# Designing a nanobody against a DUF4825 protein

Our target is a DUF4825 domain-containing protein from Staphylococcaceae, or possibly one domain of it: MKTKLSFMSLLVGIMLLSACSGGSDDNLMDMGSLTEGSWMGYNGEAVENEEMMTTDYIDYDPSNTYEINRSSYVSYFNGEDFIETIQYSGEPPMTLNTVEEADRIMVSFNQYNEDSINLTTAE

Our starting nanobody is: QLQLVESGGGLVQAGGSLRLSCTASGSTNDMGWFRQGPGKEREFVAYILGSNGRTYYADSVKGRFTISRDNAKNTLYLQMNSLKSEDTAVYYCAAQAGPRDLRMVWGKGTRVTVSS

Computed backbone of the complex, before any changes:
């Protein structure tokens, strides 16, 4: 007769897990492969900065519209060939420039934004 | 608000030299020079770090151009030597206001024309 009370405790735990996991499901950035201590510079060389982090390659399709919500550098590549780095800042969301030749990007950002920065497609 | 004022542009013969200056109205961190040639997109020229003064150059200017800054005068310089017609552009100064602010503030530019 007391088995129903134990299931109500389980539902509270499930709800807390769902609330904690909702923040990153649209984010295109791979936060598991960050290089610390540099950003990808304007000439395609790594620039030392202890407060910066840089992603690995992210698939990029120039037919999509992309938005980023924190100040960052975005480096555009065709394969491993560096094209350019563009600095984005201002009021979020910031729309990325379309770089027709690119098929991948890297994002460099300040470590203080690690848990809040999102790269998304605009739809 | 941080403001940047470039000067030193002008007409110069190919092979000649010119020094650009950029005076900042307030505190700066990283600073750099960018340029936009006729019918071209704006491109990177040179960058200097606020933290340690390290410099970075576009391949097209490496060995010919030198970026430097004078912190006492709050002024950024670009020494341009061995100028080529391809260096003809409007040159823009850019700066970050502080060490954690990635936003670039831009000057209005100074025109450099390299005659053959």
């Amino acid at each position: 007769m007391k088995t129903k009370l134990s299931f109500m405790s389980l539902l509270v735990g499930i709800m807390l897990l769902s609330a904690c996991s909702g923040g990153s499901d649209d984010n295109l950035m791979d936060m598991g492969s960050l290089t610390e201590g540099s950003w990808m510079g304007y000439n395609g060389e790594a620039v030392e900065n202890e407060e910066m982090m840089t992603t690995d390659y992210i698939d990029y399709d120039p037919s999509n519209t992309y938005e980023i919500n924190r100040s960052s550098y975005v480096s555009y590549f065709n394969g491993e060939d560096f094209i350019e780095t563009i600095q984005y800042s201002g009021e979020p969301p910031m729309t990325l420039n379309t770089v027709e030749e690119a098929d991948r990007i890297m994002v460099s950002f300040n470590q203080y934004n690690e848990d809040s920065i999102n790269l998304t497609t605009a739809e | 608000q941080l403001q940047l004022v470039e000067s030193g542009g002008g007409l110069v013969q190919a092979g000649g030299s010119l020094r650009l200056s950029c005076t900042a109205s307030g505190s700066t961190n990283d600073m750099g020079w960018f340029r936009q040639g006729p019918g071209k997109e704006r491109e990177f020229v040179a960058y200097i770090l606020g933290s340690n003064g390290r410099t970075y150059y576009a391949d097209s200017v490496k060995g010919r151009f030198t970026i430097s800054r004078d912190n006492a005068k709050n002024t950024l310089y670009l020494q341009m030597n061995s100028l080529k017609s391809e260096d003809t552009a409007v040159y823009y100064c850019a700066a970050q206001a502080g060490p954690r602010d990635l936003r670039m503030v831009w000057g209005k530019g100074t025109r450099v024309t390299v005659s053959s």

The site spans strands and loops of the target. One part includes W39, G41, Y42, N43 and V47. The other includes M52, S71, S72, Y73 and Q87, along with E51, N110, Y112 and N113. The nanobody meets the first with its framework and its second binding loop, CDR2, and the other with its third loop, CDR3.

We number each chain sequentially, without an antibody numbering scheme. Every structure and outcome here is computed rather than measured, and may be mistaken.

## Round 1

We begin in the binder's CDR2, with L to T at position 49 and Y to M at position 56. Predicted binding is improved, and we keep both.

Both original side chains rest on the target's V47. T49 only grazes it, while M56 settles against W39, G41, Y42 and N43. The binder's R54 gains bonds to E45 and the A46 backbone, as its Y57 and K62 lose theirs to N43 and E45. Flexible methionine may suit this aromatic patch, though we cannot separate the two substitutions.

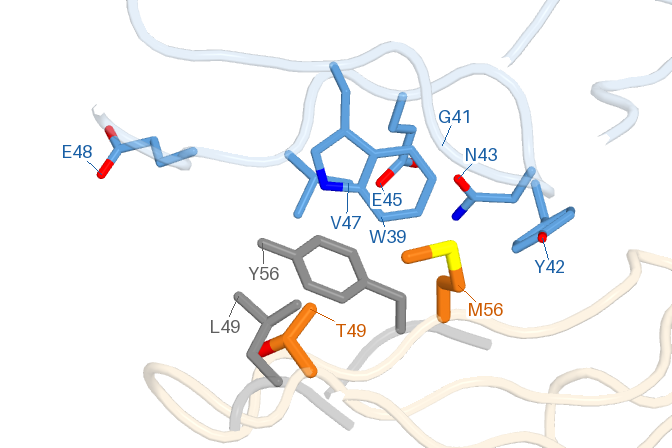
Y to M at position 56 and L to T at position 49 near W39, Y42 and V47, with old side chains gray, new ones orange and target residues blue. In every panel, a dashed line is a polar contact in that particular model; the text goes by what most predictions agree on, which may be fewer bonds.

## Round 2

Next come Y to R at position 47 and R to Y at position 103. By the model, this design is far less likely to bind.

Y47, at the start of CDR2, lies against the target's W39 and Y42, and R103 in CDR3 against S89. The variant cannot be placed reliably. A charge may be unwelcome beside those rings, but either substitution could be responsible.

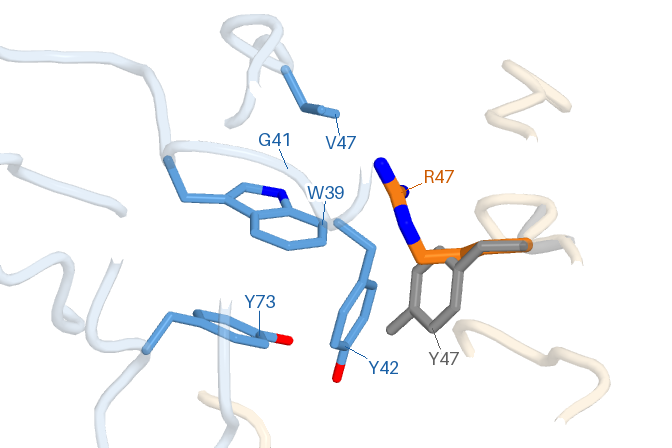
Y to R at position 47, overlaid on the earlier pose beside the target's W39 and Y42.

## Round 3

In CDR3 we try R to F at position 100, and the modelled interaction gets much weaker.

Arginine forms a salt bridge with the target's E51, leans on Y112 and makes a backbone hydrogen bond to it. Phenylalanine merely rests against E51. This polar edge seems to suit a long, flexible side chain better than a rigid ring.

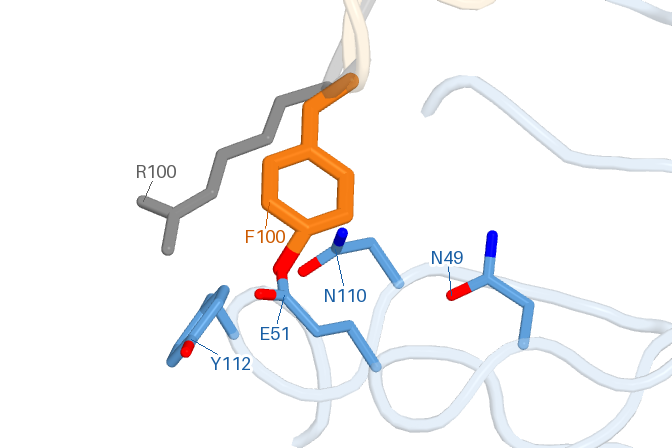
R to F at position 100, with the target's E51, N110 and Y112.

## Round 4

One residue earlier, P to Q at position 99 is predicted to be helpful, and it joins the best design so far.

Proline has no lasting contact, whereas glutamine lies against the target's E51 and makes a backbone hydrogen bond to N110. The binder's R100 gains contact with N110, and its D101 bonds to S71. Removing proline may let the loop settle closer. Notice that R100 loses its salt bridge to E51, so that bridge appears dispensable.

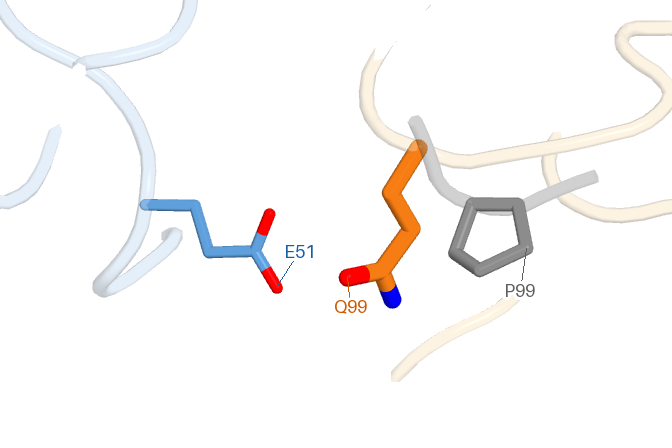
P to Q at position 99, beside the target's E51.

## Round 5

Back in CDR2, R to H at position 54 leaves predicted binding essentially unchanged, so arginine stays.

R54 makes a salt bridge with the target's E45, bonds to the A46 backbone and rests on V47. Histidine only brushes V47. Those polar contacts look attractive, yet apparently contribute little.

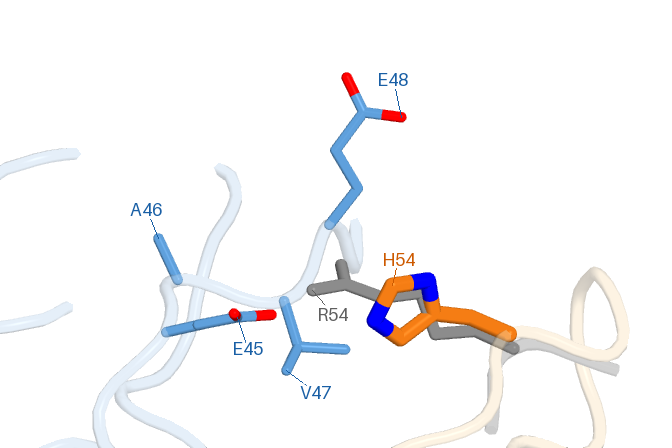
R to H at position 54, with the target's E45, A46 and V47.

## Round 6

Now we combine D to P at position 30, D to G at position 101 and L to W at position 102. The design ranks far lower.

Beforehand, D30 in CDR1 skims the target's W39 and Y73, D101 bonds to S71, and L102 nestles among M52, S71, S72, Y73 and Q87. Afterwards, there is no dependable pose. Tryptophan may be too bulky, or glycine and proline may disturb their loops.

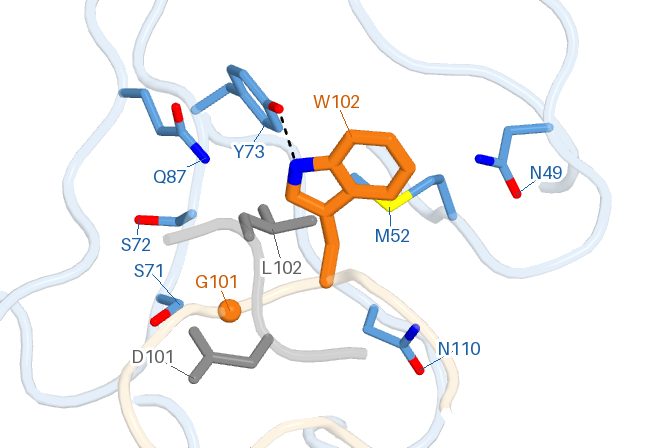
L to W at position 102 and D to G at position 101, near the target's M52, S71, Y73 and Q87.

## Round 7

We take T to L at position 49, R to S at position 54 and, in CDR3, Q to L at position 96. The modelled interaction gets stronger, and all three carry forward.

The restored L49 sits against the target's V47 again. S54 gives up arginine's contacts, and L96 trades a hydrogen bond to Y73 for faint contact with Y73 and Q87. The binder's R100 gains a backbone hydrogen bond to N113. Meanwhile, its M56 and R103 ease away from V47 and S89, and D101 holds S71 only through a backbone bond. Better nonpolar packing on V47 may contribute, but no substitution is isolated.

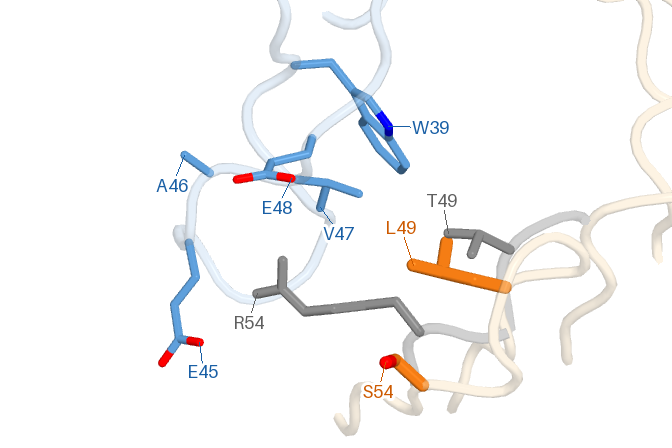
R to S at position 54 and T to L at position 49, with the target's E45, A46 and V47.

## Round 8

With Y to F at position 47, L to D at position 96 and R to Y at position 100, predicted binding is sharply reduced.

F47 keeps the target's Y42 but loses W39. Y100 keeps Y112 but loses N110 and N113, while position 96 remains marginal. The binder's Q99 and D101 lose their backbone bonds, and L102 leaves M52. New CDR3 contacts with S71 and Q87 apparently cannot offset losses on both parts of the site.

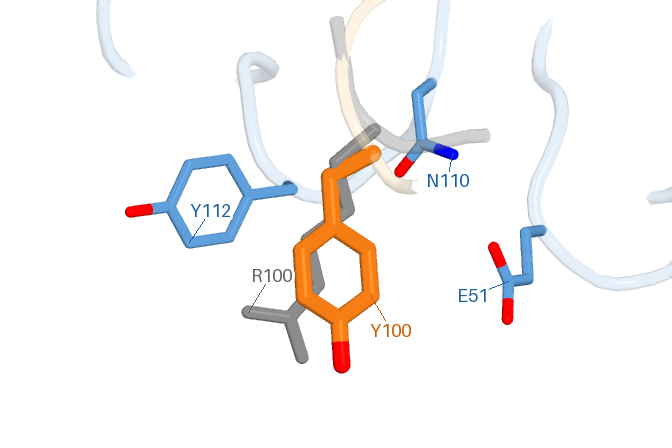
R to Y at position 100, near the target's E51, N110 and Y112.

## Round 9

Consider Y to M at position 47, D to Q at position 101 and R to N at position 103. Together they are predicted to be very harmful.

In the best design so far, Y47 covers the target's W39 and Y42, D101 has its backbone bond to S71, and R103 hardly reaches S89. The variant's placement is too uncertain to read. Losing the ring at 47 is one possible cause.

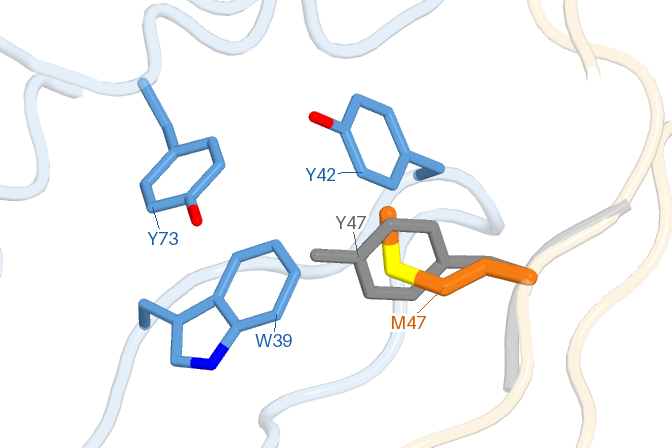
Y to M at position 47, superimposed on the earlier pose with the target's W39, Y42 and Y73.

## Round 10

A single substitution, L to G at position 102, makes the nanobody much less likely to bind, by the model.

Leucine fits against the target's M52, S71, S72 and Y73, with a backbone hydrogen bond to Q87. Glycine retains just a glancing contact with S71. The pose shifts, and the binder's R100 loses its bond to N113. This suggests that leucine anchors CDR3.

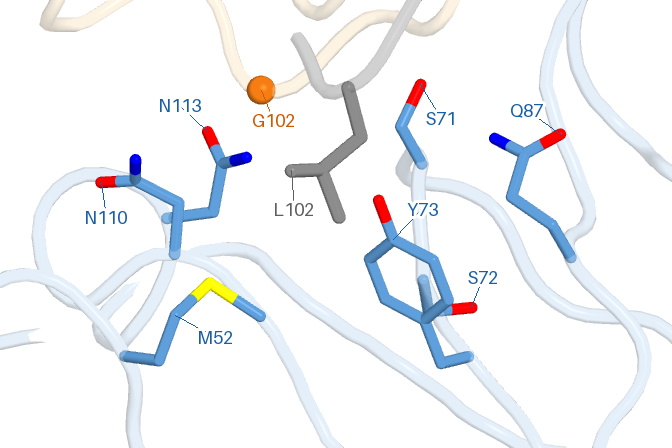
L to G at position 102, among the target's M52, S71, S72, Y73 and Q87.

## Round 11

Here we have Y to S at position 47, L to K at position 102 and R to N at position 103. The modelled interaction gets far weaker.

No convincing arrangement emerges. Serine is probably too small to replace Y47 against the target's W39 and Y42, and lysine brings a charge to where L102 meets M52 and Y73. R103 has only slight contact with S89 to lose, though we cannot apportion the effect.

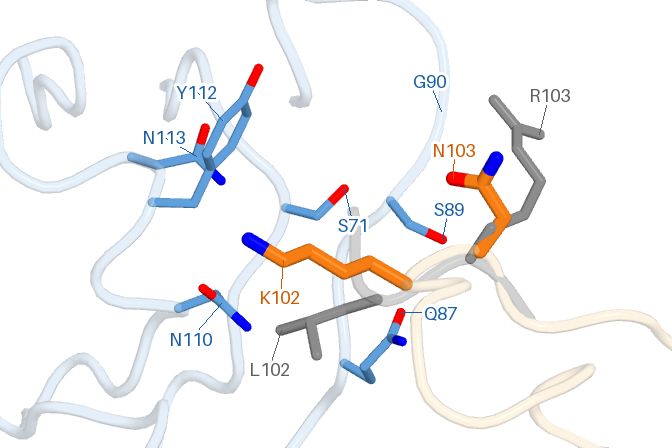
L to K at position 102 and R to N at position 103, laid over the earlier pose near the target's S71, Q87 and S89.

## Round 12

On its own, D to L at position 101 ranks far below the best design so far.

Aspartate's contact is a backbone hydrogen bond to the target's S71, and the leucine variant has no trustworthy pose. That contact alone does not explain so large an effect. Perhaps the short, polar side chain helps shape the loop.

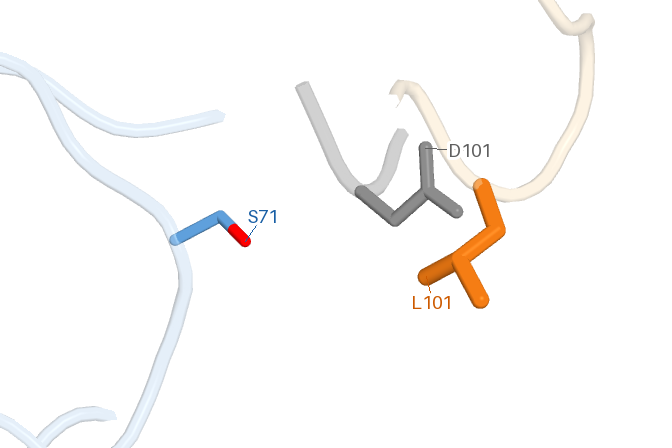
D to L at position 101, set on the earlier pose beside the target's S71.

## Round 13

We pair Y to F at position 47 with L to S at position 102, and predicted binding is greatly reduced.

The original residues meet the target around W39 and Y42 and around M52 and Y73, respectively. The model cannot position the variant with confidence. Shrinking L102 could be enough, as glycine suggests, but tyrosine's missing hydroxyl may matter too.

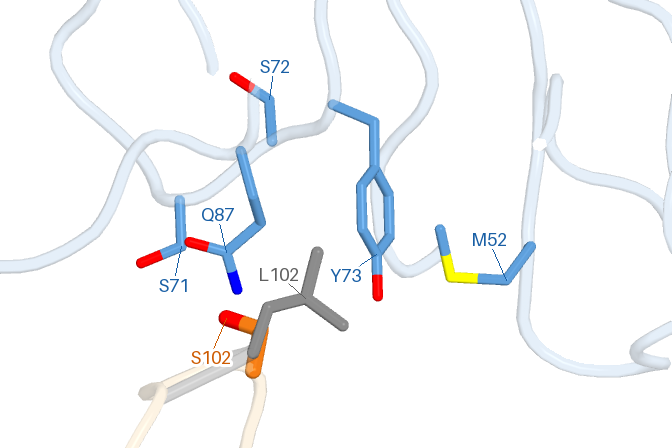
L to S at position 102, overlaid on the earlier pose with the target's M52, Y73 and Q87.

## Round 14

The substitution Q to K at position 99 is predicted to be harmless, with no clear gain, so we keep glutamine.

Both residues make the backbone hydrogen bond to the target's N110, and the binder's M104 picks up contact with Q87. An interaction through the backbone plausibly accommodates either long, polar side chain.

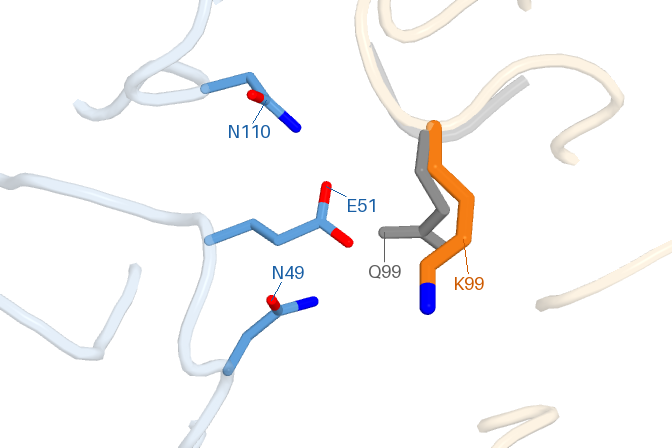
Q to K at position 99, with the target's N49, E51 and N110.

## Round 15

Next are M to S at position 56 and D to T at position 101. The model finds binding far less likely.

M56 spans the target's W39, G41, Y42 and N43, and D101 bonds to S71, but the variant yields no reliable complex to compare. Serine lacks methionine's reach, and replacing D101 is already costly alone in round 12, so either could account for this.

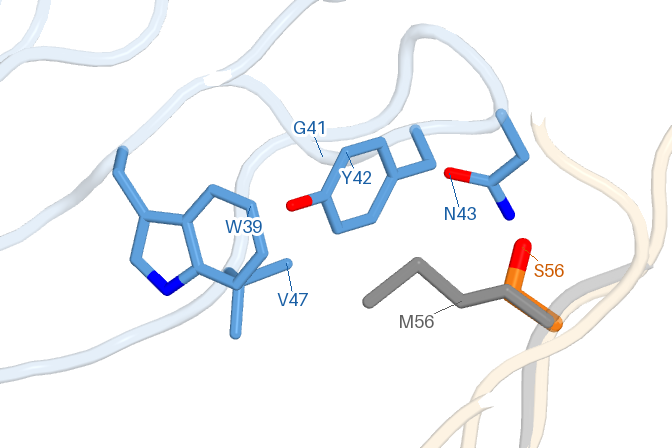
M to S at position 56, placed on the earlier pose by the target's W39, G41, Y42 and N43.

## Round 16

We combine G to W at position 50, M to Y at position 56 and Q to K at position 99. This design ranks lower.

Position 50, in CDR2, makes no persistent contact either way. Y56 lies on the target's E45 and V47, away from methionine's patch around W39 and Y42, and K99 loses the bond to N110. The binder's F44 and Y57 gain contacts with N43, apparently too little to compensate.

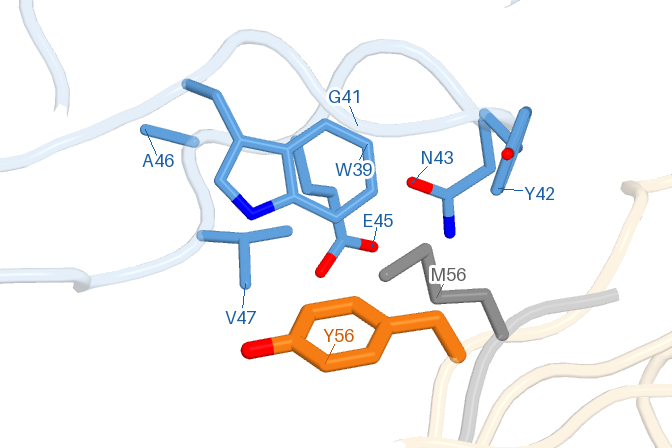
M to Y at position 56, with the target's W39, Y42, E45 and V47.

## Round 17

With M to Y at position 56 and R to G at position 103, the modelled interaction gets weaker.

Position 103 only skims the target's S89, before and after. Y56 again sits on E45 and V47, while the binder's Y57 and K62 regain their bonds to N43 and E45. Tyrosine is common to this round and the previous one, which suggests a preference for methionine without proving it.

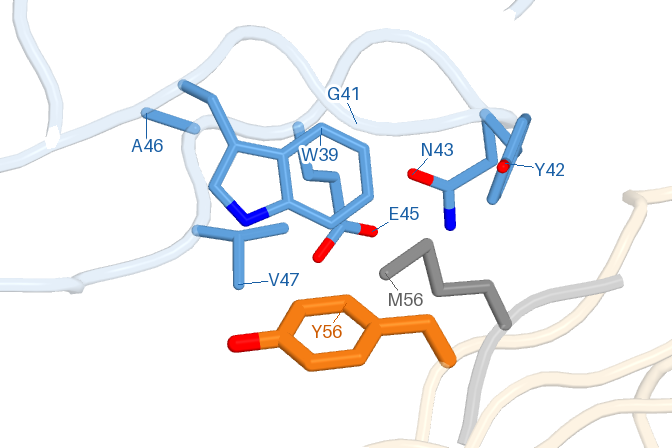
M to Y at position 56, near the target's W39, N43, E45 and V47.

## Round 18

We try L to D at position 102, which is predicted to be severely harmful.

Leucine's fit against the target's M52, S71, S72 and Y73 gives way to an uncertain pose. Aspartate is roughly similar in shape but charged, and burying a charge is costly. The position therefore seems to need nonpolar character as well as size.

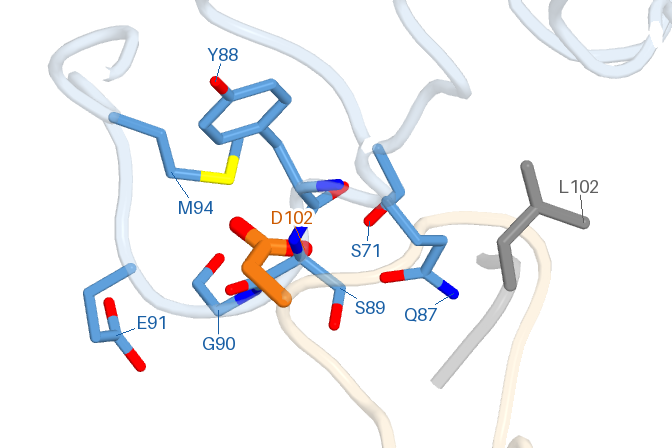
L to D at position 102, superimposed on the earlier pose near the target's S71, Q87 and S89.

## The resulting nanobody

The best design overall comes from round 7: QLQLVESGGGLVQAGGSLRLSCTASGSTNDMGWFRQGPGKEREFVAYILGSNGSTMYADSVKGRFTISRDNAKNTLYLQMNSLKSEDTAVYYCAALAGQRDLRMVWGKGTRVTVSS

It carries R to S at position 54, Y to M at position 56, Q to L at position 96 and P to Q at position 99, with position 49 back to leucine. Predicted binding is greatly improved over the start, and the interface is modelled with confidence.

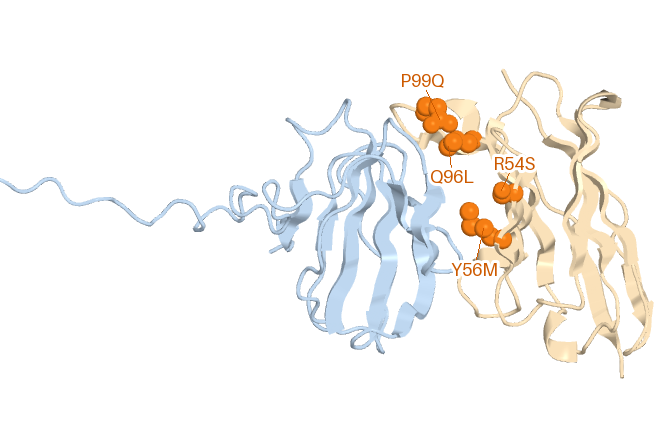
The whole final complex, with the target pale blue, the binder pale orange and side chains that differ from the start as orange spheres.

## What this target wants

The predictions favor nonpolar contact on both parts of the site. The clearest case is the binder's L102, against the target's M52, S71, S72 and Y73. Around it, they favor aspartate at 101, arginine at 100, and glutamine or lysine rather than proline at 99. This stretch of CDR3 makes backbone hydrogen bonds to the target's S71, Q87, N110 and N113.

On the other part, the favored design sets F34 and F44 against the target's Y42, Y47 and a flexible M56 against W39 and Y42, and L49 against V47. The evidence here is less direct, since positions 47, 49 and 56 change only in combinations and the phenylalanines are never varied. The salt bridges to the target's E45 and E51 appear expendable.

So the predictions favor keeping that tyrosine and methionine, and avoiding a tiny or charged residue at 102, a ring at 100, or the loss of aspartate at 101.